The starting design is an 80-residue, three-helix minibinder modelled against the basal-body rod modification protein FlgD from Enterobacteriaceae.

Target sequence: MAQISTVSGIEKLNTTLGSISGQIDNSQSLQASNLIGHGVMIHGTTVLAGTGSEEGAVTTTTPFGVELQQAADKVTATITDKNGAVVRTIDIGELTAGVHSFTWDGTLTDGSTAPNGSYNVAISASNGGTQLVAQPLQFALVQGVIRGNSGNTLDLGTYGTTTLDEVRQII

Starting binder: SREEFYEDLSIQFPVLWAAISKLPEDDEEARELKKELVELRREFSRAIASGDDDDDDDEILEEIKKKLKSIQKKFKKLRQ

Folding the sequences together gives this model.
């Protein structure tokens, strides 16, 4: 939870992007270009875990998140491996409405370190016992912009493409 | 296998970028390292998009892996 506050530069980028997007289609093109080389949070469930090859390397993971339409008093993240086996459950707790992002430290339920690979995150949210819609978010790198007739598309490399309005947070 | 090699590189780029981003925003060395990483990611994308299954592509991918390891070492020093 407190780790989210360390992304204050993301708020600056969002504010700058918001000022530019007050313009029409030209500002959308400028917004897309400003995202090249940055990370973004989009809808999706993928979390990647990786450990460098050097001695003493620690496992790091890509962020995951959730977008809530209303406040939740109980939010839980369940991380599964490629086979669908649950490898970690994280009690996030209470969250306000809006976009939230988190970092998994790569530690499995049994205390071991997650092998390198792709994992899925499922988010469960409730308020007063009533289950809420929780839209999971995943991390992607923006490596380019593809110009098209319908507007600009962000190139996410192996994750494919997305549109600027699909971006929920800029990292 | 070759597919495992591609998958490993595909995982390492976003993971390393996210890790570097946890450093302070005004750290010029971290900013330069992220820039280096993104350019290397583009080289990787070009290499896999060529569609050629020849020795030149394999050599390029091995060079990309060596550069990625160099970036990882630079990040470790910055984090300390």

Helix 1 lays I11, P14, V15 and W17 across a largely strand-built target surface that includes L48, F139 and L141. Helix 2 hydrogen-bonds to target Q143 through R41, R42 and S45, while K76 on helix 3 reaches the backbone of target E55. Every structure and every effect on binding here is computed rather than measured. Each mutant is made from the best design so far, the incumbent, and compared with it.

## Mutant 1: A19I

Carrying A19I, the complex is predicted to be far less stable than the starting design. A19 on helix 1 rests against target T60, and with isoleucine there the binder can no longer be placed reliably. A side chain that branches right beside the backbone may not fit this spot. The edit is dropped.

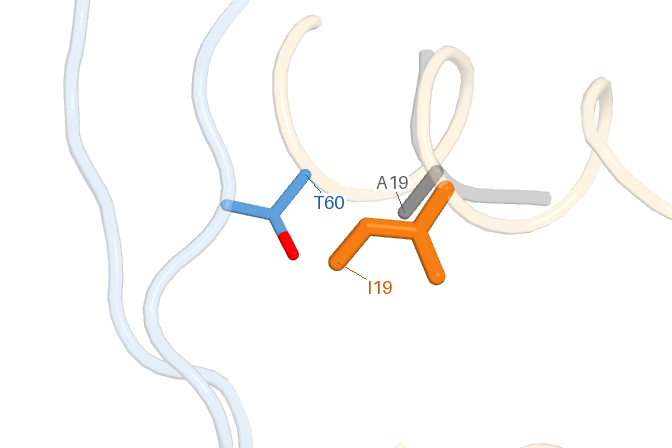
A19I beside target T60, with the old side chain in gray, the new one in orange and the target in blue. In every panel, a dashed line is a polar contact in that particular model; the discussion ignores those that don't recur across predictions.

## Mutant 2: Q72E

The computed verdict on Q72E is that it stabilizes binding. Q72 on helix 3 only grazes the target loop of G52, S53 and E54. Glutamate settles against G52 and E54, and hydrogen-bonds to the S53 side chain and the backbone of S53 and E54. A carboxylate is a good acceptor for hydroxyls and backbone amides, which presumably outweighs the nearby negative charge of E54. This mutant becomes the incumbent.

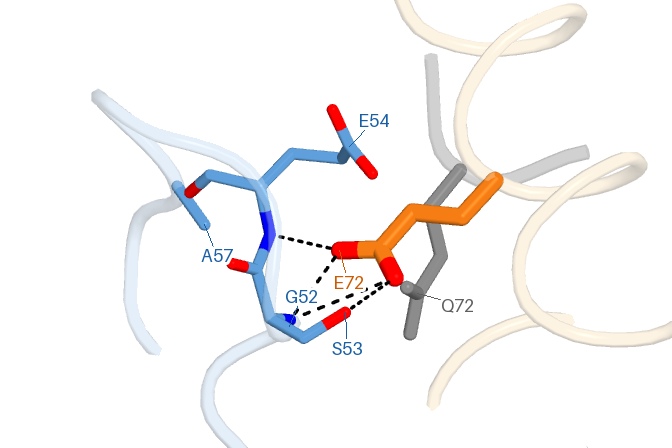
Q72E with target G52, S53, E54 and A57.

## Mutant 3: R42W

Here's what R42W does to this binder: it lowers predicted affinity. R42 on helix 2 lies against target Q143 and hydrogen-bonds to its backbone. Tryptophan keeps the packing without the bond, and binder R41 loses its own bond to target T158. The rigid ring may disturb its neighbours, so R42 stays.

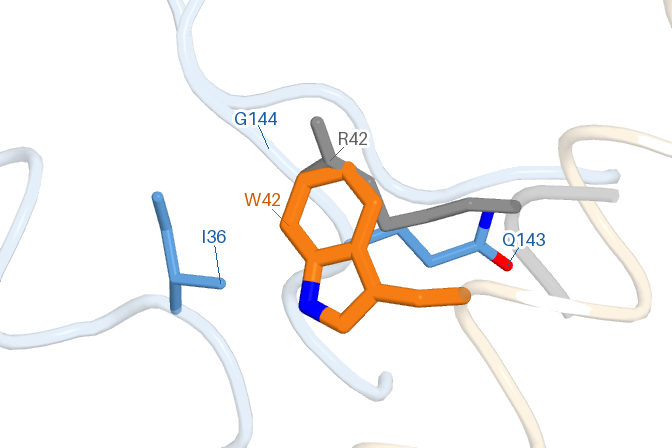
R42W with target I36, Q143 and G144.

## Mutant 4: V38N

With V38N, the modelled complex appears about as stable as the incumbent. V38 on helix 2 touches target G37 and Q143. Asparagine stays against G37 and adds a hydrogen bond to its backbone, but binder positions 38 and 42 both let go of Q143, and R41 loses its bond to target T158. The gains and losses plausibly cancel, and valine is retained.

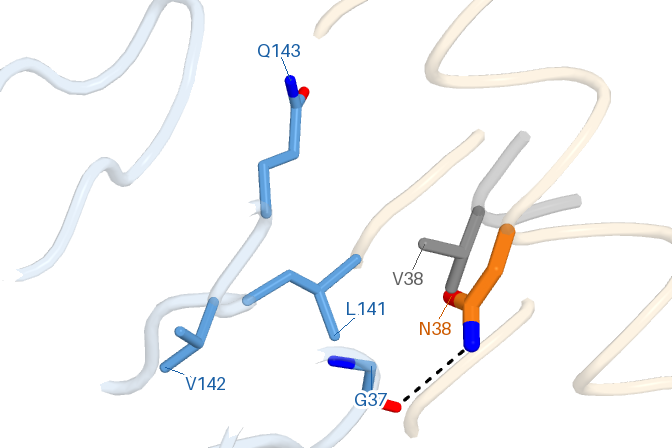
V38N with target G37, L141, V142 and Q143.

## Mutant 5: W17T

For W17T, the prediction is destabilizing for binding. W17 on helix 1 spreads over target H38, G39, F139, L141 and I171 and hydrogen-bonds to the G37 backbone. Threonine reaches only L141. Binder P14 and A18 pick up contacts, but these apparently cannot replace an indole that supplies both a broad nonpolar face and a donor. W17 stays.

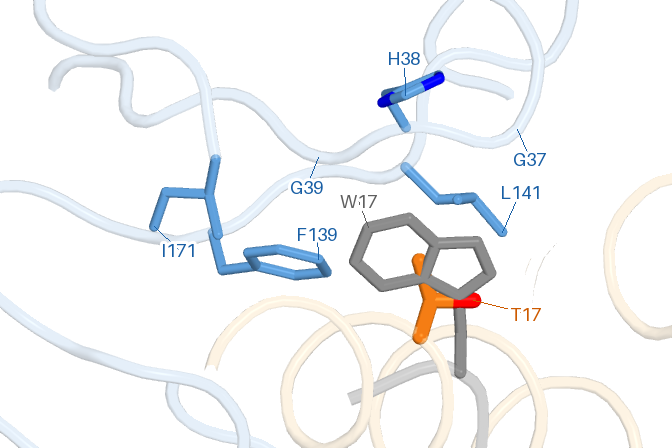
W17T with target G37, H38, G39, F139, L141 and I171.

## Mutant 6: V38K

V38K sharply lowers predicted affinity. Lysine keeps valine's contact with target G37 but loses Q143, and binder W17 gives up both its bond to the G37 backbone and its contact with target G39. Since asparagine is tolerated here, the likely problem is length or charge next to the tryptophan's site, more than polarity itself. The edit is discarded.

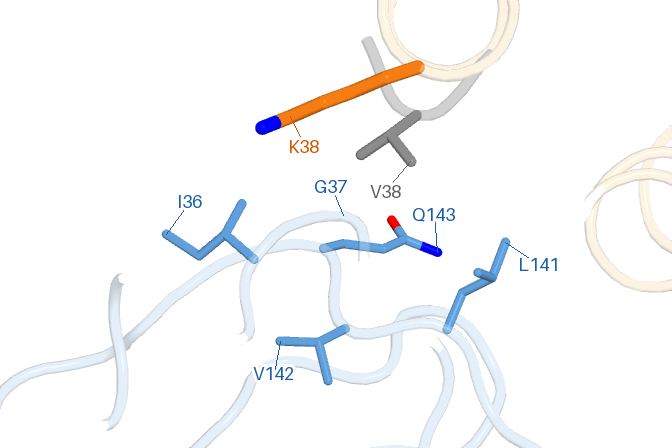
V38K with target I36, G37, L141, V142 and Q143.

## Mutant 7: R42L

Carrying R42L, the complex is predicted to be about as stable as the incumbent. Leucine loses arginine's bond to the target Q143 backbone but still leans on that residue, as binder R41 now does too. This suggests that the bond is dispensable when an aliphatic side chain covers Q143, and that tryptophan's trouble is its bulk or shape. The incumbent is unchanged.

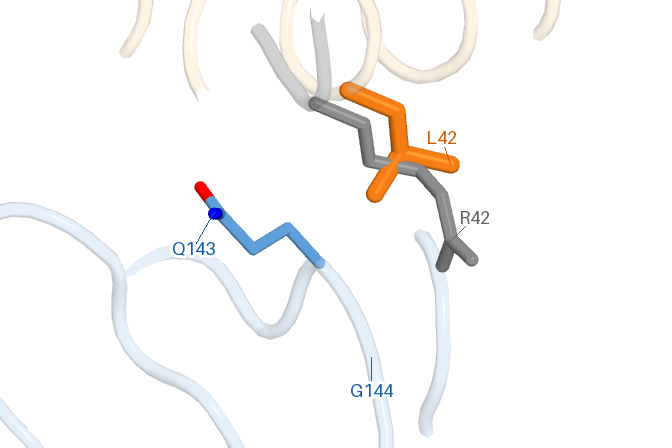
R42L beside target Q143 and G144.

## Mutant 8: A19L

The computed call on A19L is neutral for binding. Leucine touches target T60 just as alanine does and finds no new partner. It is the same size as isoleucine, so the contrast between them points to shape: leucine branches farther from the backbone and sits more easily in a helix. A19 is kept.

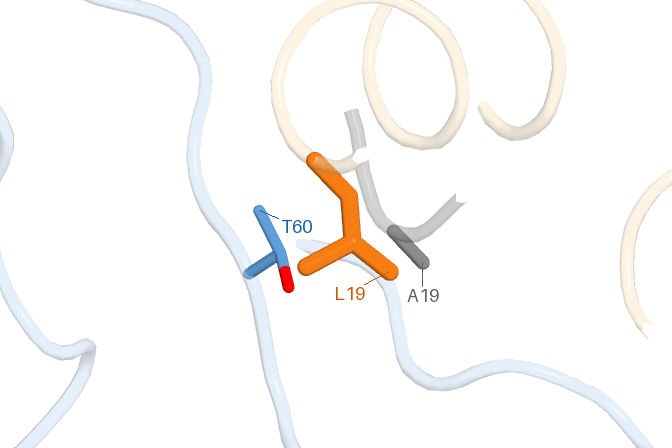
A19L beside target T60.

## Mutant 9: P14E

Here's what P14E does: it greatly reduces expected affinity. P14 on helix 1 sits against target L48 and F139. Glutamate keeps L48, reaches Y159 and hydrogen-bonds to the L141 backbone, but loses F139. Putting a charge into this nonpolar patch probably costs more than the new bond returns, so proline stays.

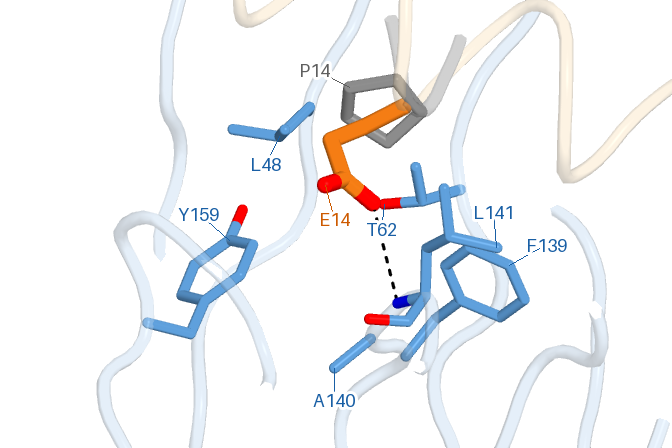
P14E with target L48, T62, F139, A140, L141 and Y159.

## Mutant 10: V15H

With V15H, the computed complex looks much less stable than the incumbent. V15 on helix 1 nestles among target L48, A49, G50 and T60. The histidine mutant has no dependable bound structure to inspect, but a larger, polar ring may well be a poor match for so close a fit. The edit is dropped.

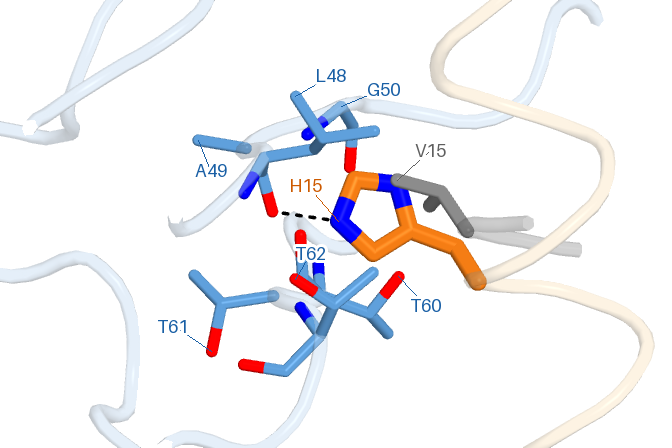
V15H with target L48 to G50 and T60 to T62.

## Mutant 11: V15N

The predicted verdict on V15N is strongly destabilizing. Again, valine's fit against target L48, A49, G50 and T60 gives way to an uncertain binding mode. Asparagine is much nearer valine in size, so the two substitutions together suggest that this site needs nonpolar character. V15 remains.

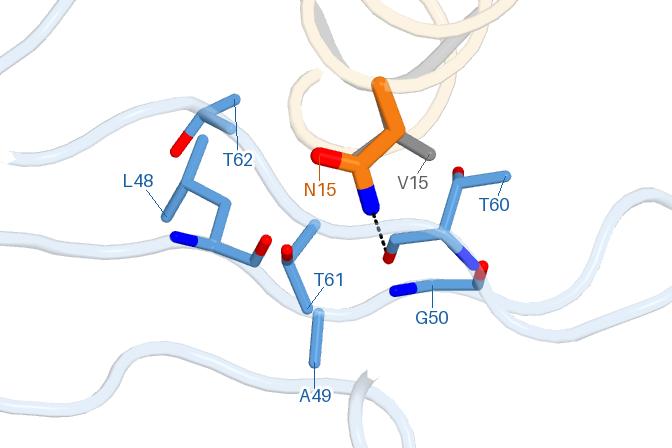
V15N with target L48 to G50 and T60 to T62.

## Mutant 12: S45N

S45N leaves predicted affinity essentially unchanged. S45 on helix 2 hydrogen-bonds to target Q143, and asparagine does the same, so either small polar side chain seems to serve. New bonds from binder D8 to target N116 and from binder E25 to target T16 bring no clear benefit. Serine is retained.

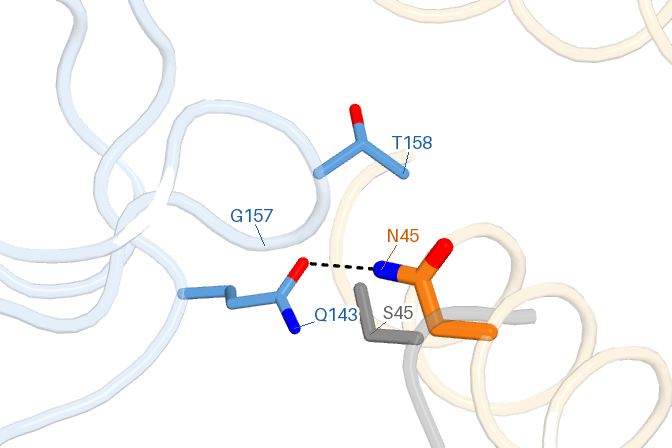
S45N with target Q143, G157 and T158.

## Mutant 13: K73R

Carrying K73R, the modelled complex is about as stable as the incumbent. K73 on helix 3 lies against target E54, and arginine adds a salt bridge to that contact. Surface salt bridges often yield little because water competes for both charges, which may be the case here. The edit is not carried forward.

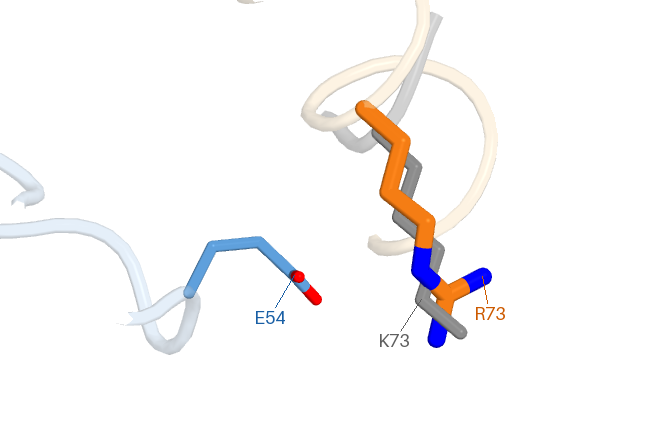
K73R beside target E54.

## Mutant 14: L68M

L68M is computed to be neutral for binding. Neither leucine nor methionine at this helix 3 position makes lasting contact with the target. Binder R41 trades its bond to target T158 for one to the L141 backbone, with no evident net effect. L68 stays.

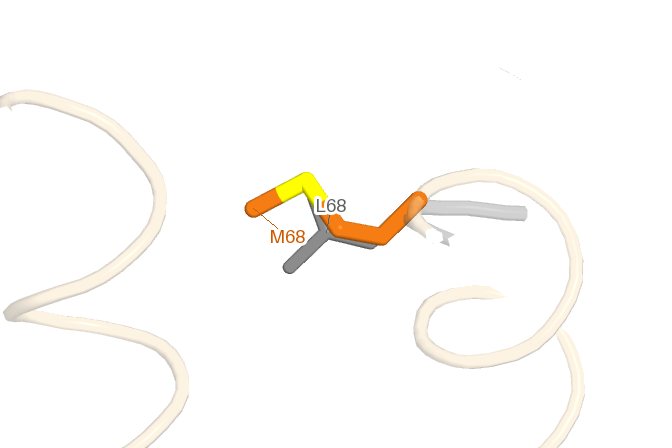
L68M, with no target residue near enough to draw.

## Mutant 15: A18M

Here's what A18M does to this binder: it raises predicted affinity. A18 on helix 1 only brushes target T61 and P63. Methionine extends onto T62, P63 and F139, and binder P14 gains contact with target L141. The flexible, nonpolar side chain probably fills space that alanine leaves empty beside the hydrophobic patch. Q72E+A18M becomes the incumbent.

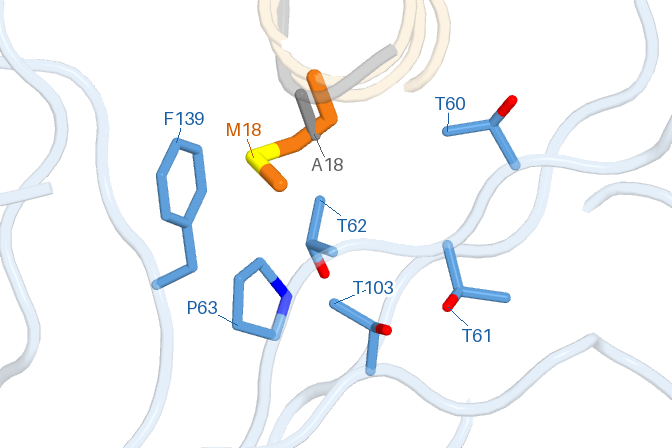
A18M with target T60 to P63, T103 and F139.

## Mutant 16: R42N

With R42N, the complex is predicted to be less stable than the new incumbent. Arginine's packing and backbone bond at target Q143 dwindle to a faint touch, and binder V38 also loses Q143. Given that leucine is tolerated, asparagine is probably too short and polar to cover this spot. R42 is kept.

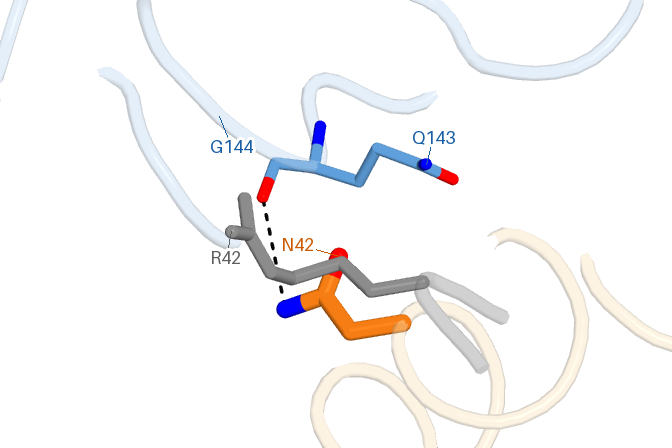
R42N beside target Q143 and G144.

## Mutant 17: K22R

The computed verdict on K22R is neutral. In the incumbent, K22 on helix 1 scarcely reaches target T60, whereas arginine forms a salt bridge with target E11. As at binder position 73, an extra peripheral charge pair seems to add little, and the edit is not adopted.

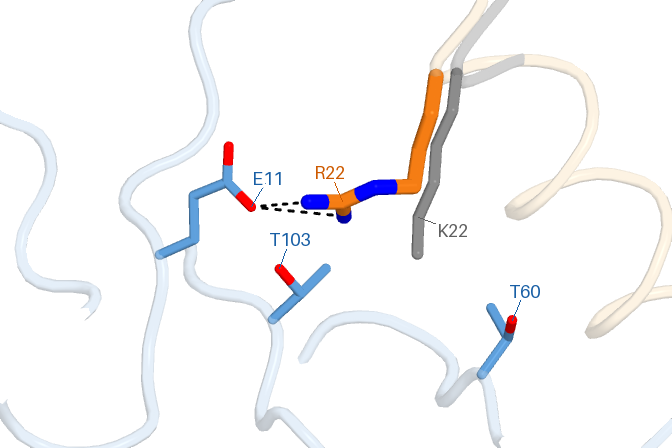
K22R with target E11, T60 and T103.

## Mutant 18: K76H

K76H keeps expected affinity about where it is. Lysine and histidine on helix 3 both rest against target E54, suggesting that this contact does not need a full positive charge. Binder P14 loses its contact with target L141 at no apparent cost. The incumbent stands.

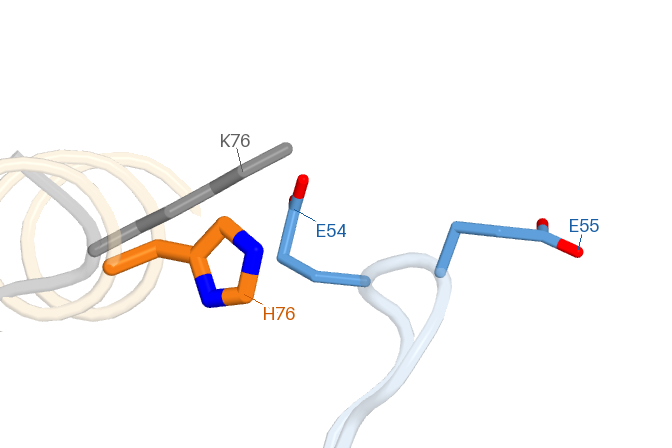
K76H beside target E54 and E55.

## The final design and what FlgD wants

The best design is Q72E+A18M. Its interface is modelled with confidence, and it is predicted to bind far better than the starting design.

Final binder: SREEFYEDLSIQFPVLWMAISKLPEDDEEARELKKELVELRREFSRAIASGDDDDDDDEILEEIKKKLKSIEKKFKKLRQ

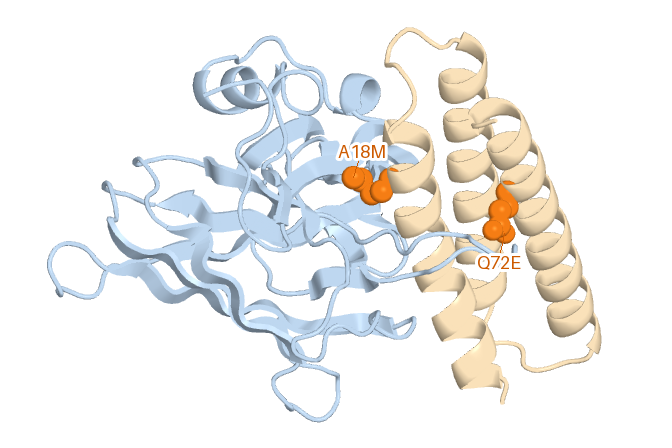
The final complex, with the target in pale blue, the binder in pale orange and the Q72E and A18M side chains as orange spheres.

The predictions favor a nonpolar face on helix 1 over target L48, F139 and L141. That means compact P14 and V15, a broad W17 that also bonds to the target G37 backbone, and a longer hydrophobic side chain such as M18 reaching target T62, P63 and F139. On helix 2, they favor valine or asparagine at 38, arginine or leucine at 42 to cover target Q143, and serine or asparagine at 45 to bond with it. On helix 3, they favor glutamate at 72 to accept hydrogen bonds from the loop around target S53.

In the binder, the same predictions argue against glutamate at 14, polar residues at 15, shrinking W17, isoleucine at 19, lysine at 38, and tryptophan or asparagine at 42. Added salt bridges at 22 or 73 are tolerated but bring no clear predicted gain.